Engineer: The target is a gamma carbonic anhydrase family protein from Thermoproteaceae.

Target sequence: MPVLRYRDKYPRIGRNVLIPSTAYVIGDVEIGNDVSLWPFVVVRGDEDKIIIGDNTNIQDLTVVHTDKGIVTQIGNGVTIGHRALIHGAKIGNNVLIGMGAILLNNSVIGDYSIIGAGAVVTEGSVIPPYSIAVGVPAKVIKTVDEETKARIINNYKAYLELAKEYMGVL

Starting minibinder: GHPWGVAMTLDDVSEKEVRKEARDIIKKRKLKGADFYYEPADDGDDDDEDDDEKKRSFLLQIMYN

Backbone model:
């Protein structure tokens, strides 16, 4: 069973949530509606709470964890690319996390921002809203314009439709 | 088979209602070879363990191969 209790903490899961048999959700985790997890994703709330908002997709091989005293919070309409590491971060709404990115404890990603593939957002770093940050360590290199904002929105909407197909809704 | 599934928390429901919801989802979505599993998902009292109509929270998981 891919959804597991840890001690007295039960995952709380909304409606229309895709969780393949190769993914795991453990412990103190809150997942909203219309969320999709993809193969080999691990969301482990055994040190502190993990919160995942509505319409968010977390792609293959991504790990979401944290440390005691730090809540990992992922907002609504977030796309987290393949093989990312989300550890003790606060991610706003309508954010795109590039594949292979690493977000460390107490990092903050503002709404409508993009973290480039393979970037490392170091501990305590704050990426403002509407920012594109890349590299190791991640640095803001430009802002998100209207065309890029539309692509962020279209990405999670595409995953909403794809998830419906895998859930047998379409 | 497909290693896909869905999960949800159902609040304020009986065991009978959970089983019905699972069967309805499997039928409506035509999930071939699907099984379901459910368990209490709260710290509620267990003093009426034989009461299928007792309402509480359940974690429902539907998986198919």

Analyst: Every structure and change in binding here is predicted, not measured.

Engineer: Binder T9, in strand 1, rests against target R12 and hydrogen-bonds to target I13 through both backbone and side chain. Does T9I outperform the starting design?

Analyst: No, it is predicted to underperform badly, with no reliable binding pose. Isoleucine lacks the hydroxyl that bonds to the target backbone, which probably matters. The start remains the baseline.

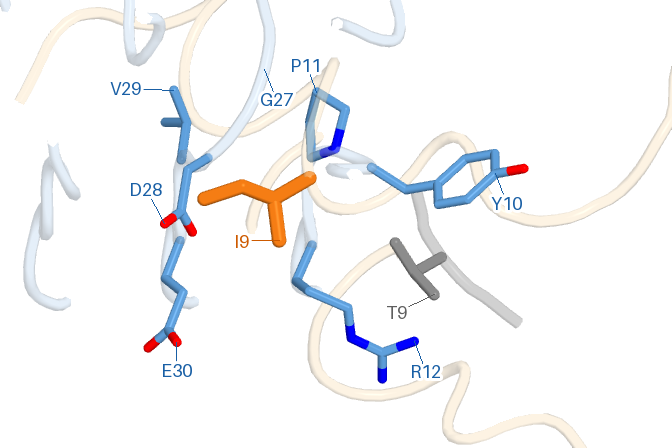
T9I overlaid on the baseline pose near target P11 and R12, with the old side chain gray, the new one orange and target residues blue. Dashes in these pictures mark polar contacts in a single prediction; the text follows the consensus of the predictions, so the two can differ.

Engineer: On the same strand, binder D11 forms a salt bridge with target R12. Does D11Y raise, lower or preserve binding?

Analyst: It lowers predicted binding sharply, leaving the binder's placement uncertain. Neutral, bulky tyrosine cannot keep the charge pair, a likely cause. D11 stays.

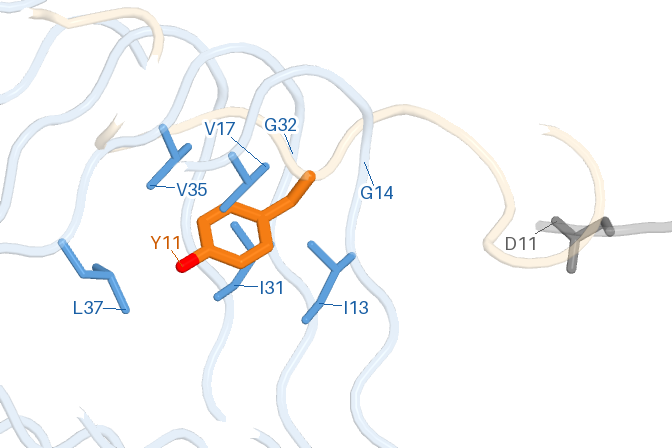
D11Y overlaid on the baseline pose near target I13, G14 and V17.

Engineer: Binder A41, in a loop, touches target Y10. Compared with the baseline, does A41T improve binding?

Analyst: Yes, predicted binding improves, and A41T joins the baseline. Threonine keeps that contact, while binder D43 no longer sits close to target D8. Less repulsion between those acids may explain the gain.

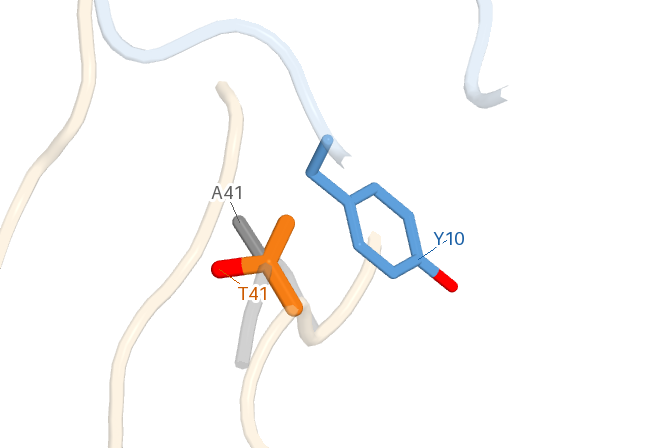
A41T beside target Y10.

Engineer: Binder A7, in strand 1, pairs its backbone with target V17. Is A7L a stronger or weaker binder?

Analyst: Much weaker in the prediction, with no dependable pose, so alanine stays. Leucine may be too large to let the backbones meet.

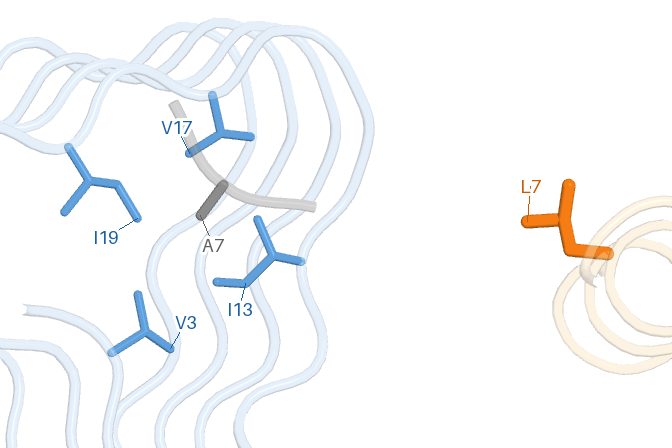
A7L overlaid on the baseline pose among target V3, I13, V17 and I19.

Engineer: Nearby, binder G5 makes a backbone hydrogen bond with target I19. Would G5L make the binder better?

Analyst: Probably not; predicted binding is worse, and glycine stays. Leucine keeps the bond and touches target P2 and I19, but binder M63 loses contact with target S21, and binder Y64 with target M167. The added bulk seems to disturb packing elsewhere.

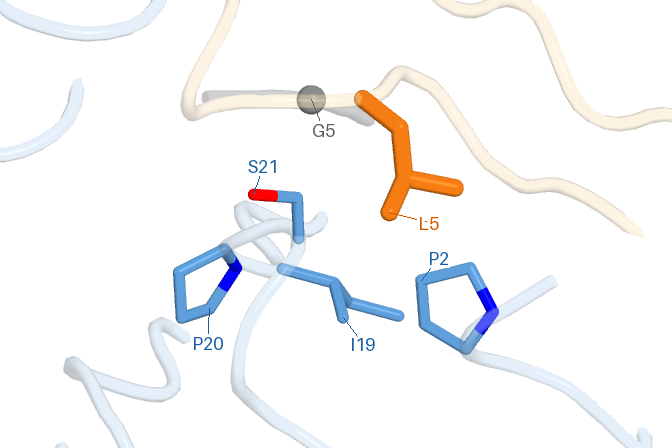
G5L among target P2, I19, P20 and S21.

Engineer: This step combines R29D, T41S and Y64F. Binder R29, in helix 1, hydrogen-bonds to target N16 and touches target G168 and V169. Binder T41 meets target Y10. Binder Y64, in strand 3, lies against target Y166 and M167, bonding to the former's backbone. What happens to affinity?

Analyst: Predicted affinity falls steeply, no clear pose emerges, and none is kept. Reversing a charge or removing either hydroxyl could hurt, but their effects cannot be separated.

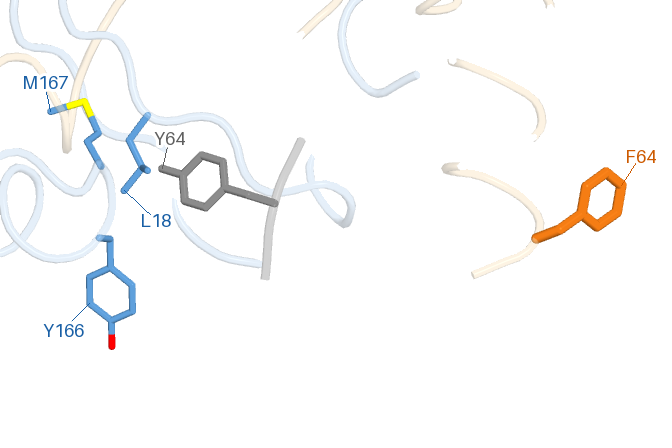
Y64F overlaid on the baseline pose near target L18, Y166 and M167.

Engineer: Back at binder T9, whose hydroxyl bonds to the backbone of target I13, does T9V outperform the baseline?

Analyst: No, it is predicted to fall far short, without a trustworthy pose. Valine nearly matches threonine's shape, so this and T9I both point to the missing hydroxyl more than to size. Threonine stays.

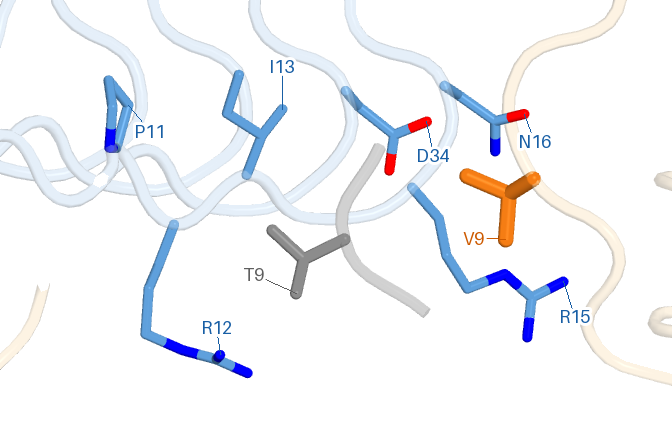
T9V overlaid on the baseline pose near target P11, R12 and I13.

Engineer: Binder E39, in strand 2, only grazes target Y10. Does E39V raise, lower or preserve binding?

Analyst: It greatly lowers predicted binding and is dropped. No reliable pose appears, and such a slight original contact doesn't explain the loss.

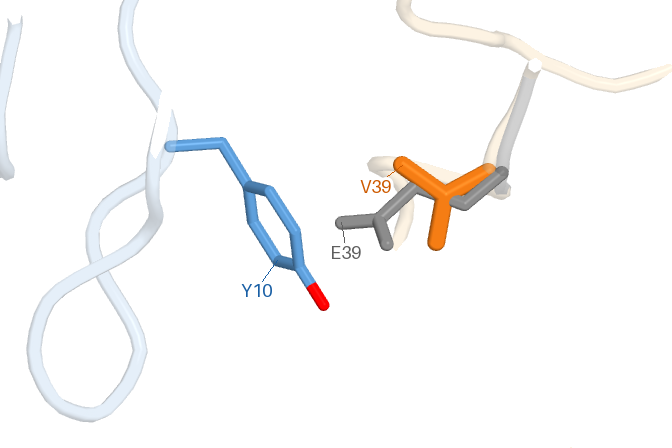
E39V overlaid on the baseline pose beside target Y10.

Engineer: Binder R29 contacts target N16, G168 and V169. In strand 3, binder L59 touches target V3, while binder Q61 touches target M1 and V3 and bonds to the latter's backbone. Do R29M, L59P and Q61E together improve binding?

Analyst: No, computed binding declines severely, with no settled placement, so the baseline holds. Proline may disrupt the strand, and methionine cannot replace arginine's hydrogen bond, but no single mutation can be blamed.

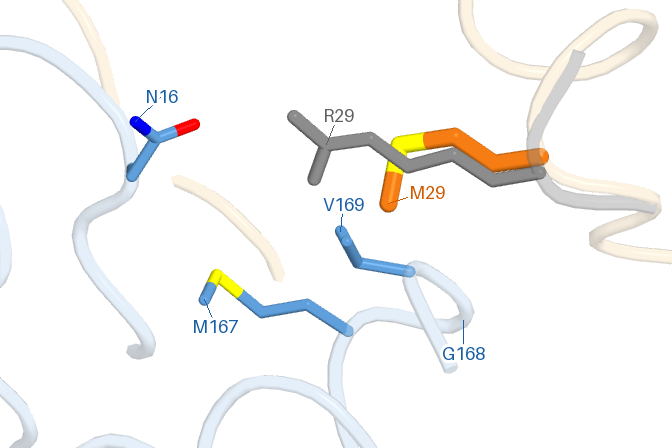
R29M overlaid on the baseline pose near target N16, G168 and V169.

Engineer: Binder V6, in strand 1, sits against target M167. Is V6I stronger or weaker than the baseline?

Analyst: Much stronger in the prediction, and it becomes the baseline. Isoleucine still meets target M167, and its extra carbon plausibly fills that hydrophobic contact better. The backbone of binder H2 also gains a hydrogen bond to target S21, while binder Y64 loses contact with target M167.

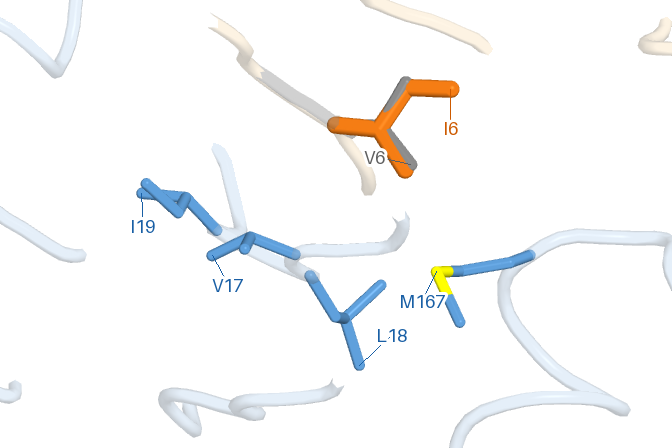
V6I among target V17, L18, I19 and M167.

Engineer: Binder D11 pairs with target R12, and binder Q61 and Y64 bond to the backbones of target V3 and Y166, respectively. Would D11E, Q61S and Y64E make the binder better?

Analyst: Probably not; the prediction is far worse and offers no convincing pose, so all are discarded. Altered reach at binder positions 11 and 61, or the missing ring at 64, could each contribute.

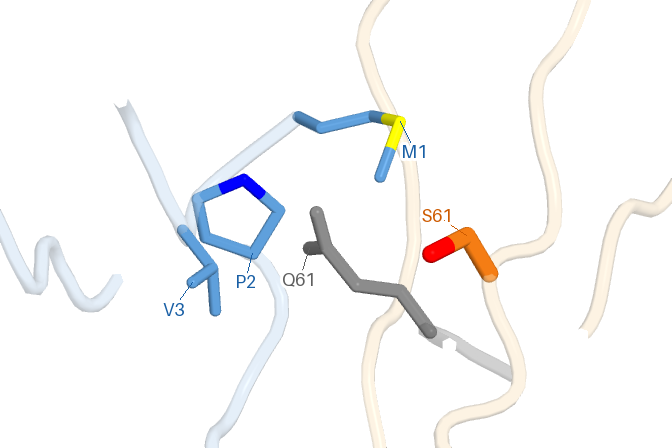
Q61S near target M1, P2 and V3.

Engineer: Binder R29 contacts target N16, G168 and V169; binder Y37, in strand 2, touches target M1; and binder M63, in strand 3, touches target P2 and S21. What do R29Y, Y37M and M63I do to affinity?

Analyst: They reduce predicted affinity heavily and are not kept. Binder Y29 meets target M167 instead, and binder M37 and I63 both touch target M1. A salt bridge appears between binder E21 and target R15, but apparently cannot offset the lost contacts.

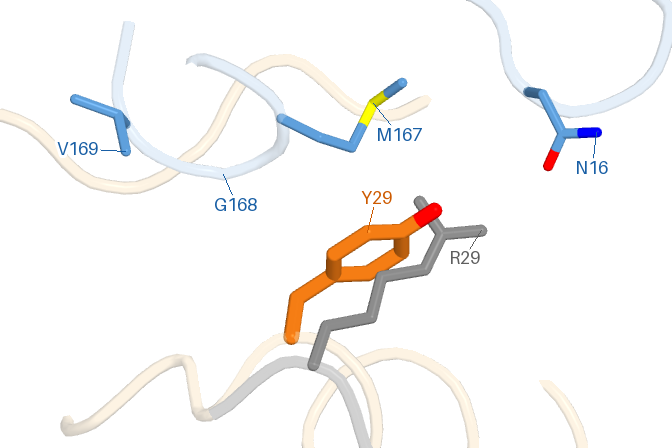
R29Y near target N16, M167, G168 and V169.

Engineer: Take binder M63 alone, against target P2 and S21. Does M63F outperform the baseline?

Analyst: No, it is predicted to underperform by a wide margin. Phenylalanine touches target M1 and P2 but misses target S21, which also loses its bond from binder H2. Binder A7 and Y64 gain contacts with target I13 and M167, respectively, yet flexible methionine seems to fit better than a rigid ring, and it stays.

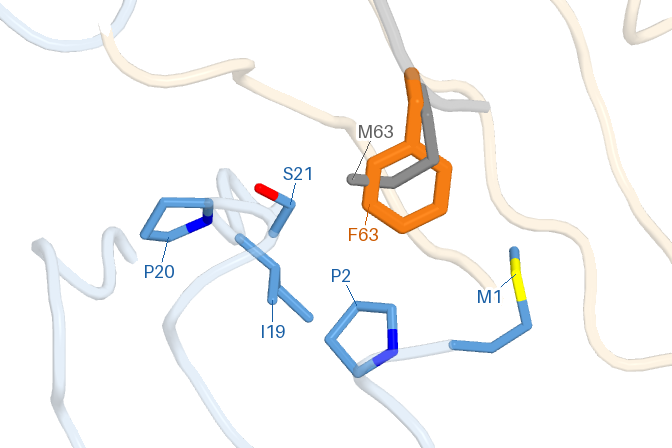
M63F among target M1, P2 and S21.

Engineer: Binder P3, in strand 1, pairs its backbone with target S21. Binder E15, in helix 1, has no lasting target contact, and binder Y37 touches target M1. Do P3K, E15A and Y37E raise, lower or preserve binding?

Analyst: They raise predicted binding, and all enter the baseline. Binder K3 keeps the pairing and adds a hydrogen bond from its backbone to target S21. Binder A15 makes no steady contact, while binder E37 touches target M1, now joined by binder M63. Lysine has the backbone NH that proline lacks, which may help, though this step doesn't isolate it.

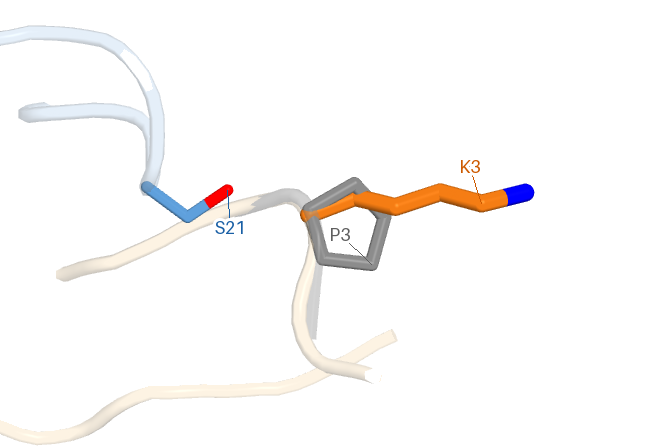
P3K beside target S21.

Engineer: Binder A7, T9 and Y64 hydrogen-bond to the backbones of target V17, I13 and Y166, respectively. Does combining A7L, T9V and Y64T improve binding?

Analyst: No, modelled binding declines drastically, with no credible pose, and the baseline stands. A7L and T9V each do badly alone, so this says little about Y64T.

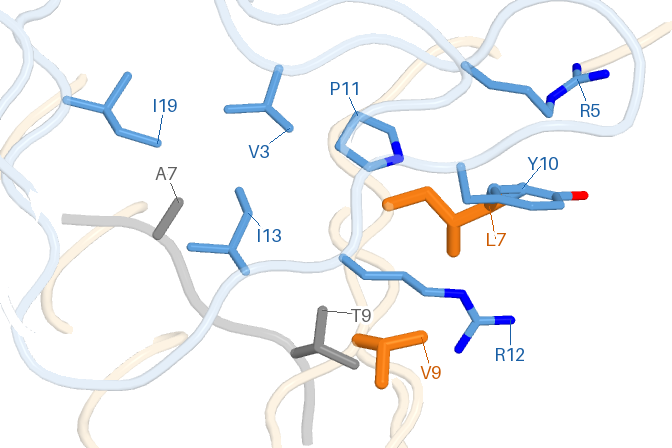
T9V and A7L near target R12, I13 and I19.

Engineer: Binder E39 now rests against target Y10. Is E39I stronger or weaker?

Analyst: Neither; predicted binding is about level, so glutamate stays. Isoleucine keeps the contact, suggesting the charge is dispensable here. The contacts don't explain why the similar valine fares so poorly on an earlier baseline.

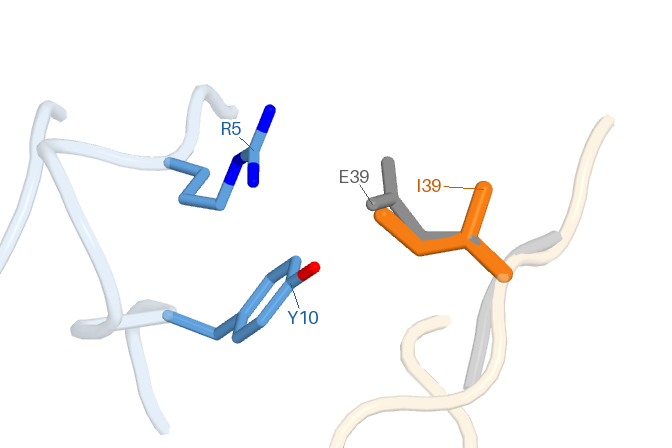
E39I near target R5 and Y10.

Engineer: Binder Y64 leans on target Y166 and bonds to its backbone. Would Y64K make the binder better?

Analyst: Probably not; predicted binding is far worse. Lysine finds no stable contact, and binder R29 loses its packing against target G168 and V169. Binder H2 trades its bond with target S21 for one with target T22, touching that residue and target P20. Tyrosine probably anchors this edge, and it stays.

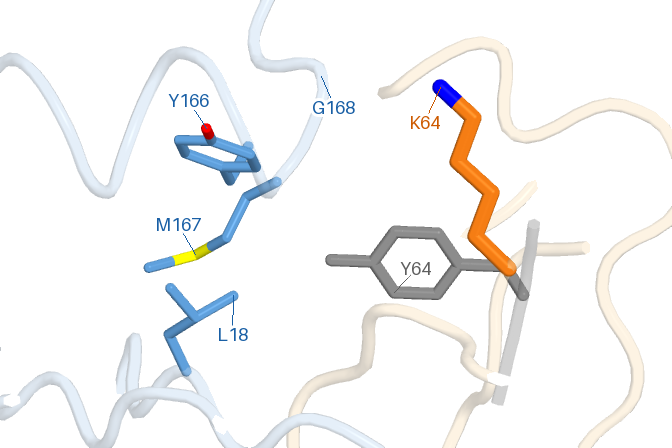
Y64K near target L18, Y166, M167 and G168.

Engineer: Which design ranks best overall?

Analyst: The one carrying P3K, V6I, E15A, Y37E and A41T. It is predicted to bind far better than the start, with a confidently modelled interface.

Final sequence: GHKWGIAMTLDDVSAKEVRKEARDIIKKRKLKGADFEYEPTDDGDDDDEDDDEKKRSFLLQIMYN

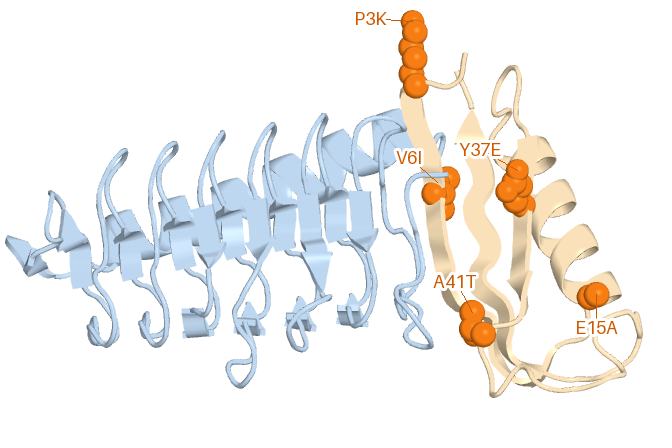
The final complex, with the target pale blue, the binder pale orange and side chains that differ from the start as orange spheres.

Engineer: What does this target want from a binder?

Analyst: The predictions favor a strand whose backbone pairs with target I13, V17, I19 and S21. Along that binder strand, they prefer small residues at 5 and 7, isoleucine at 6 against target M167, threonine's hydroxyl at 9, and aspartate at 11 facing target R12. Binder W4, though never varied, nestles among target L18, P20, W38, P39 and Y166.

Around the strand, they favor binder T41 against target Y10, flexible M63 against target P2 and S21, and aromatic, hydrogen-bonding Y64 at target Y166. Binder R29 bonds to target N16, and binder E37, L59 and Q61 cover the target's N-terminus, but these positions, like 3, change only in combinations, so their individual needs are less certain.

The predictions argue against bulk at binder positions 5 and 7, losing the hydroxyl at 9, aromatic rings at 11 or 63, valine at 39 and lysine at 64.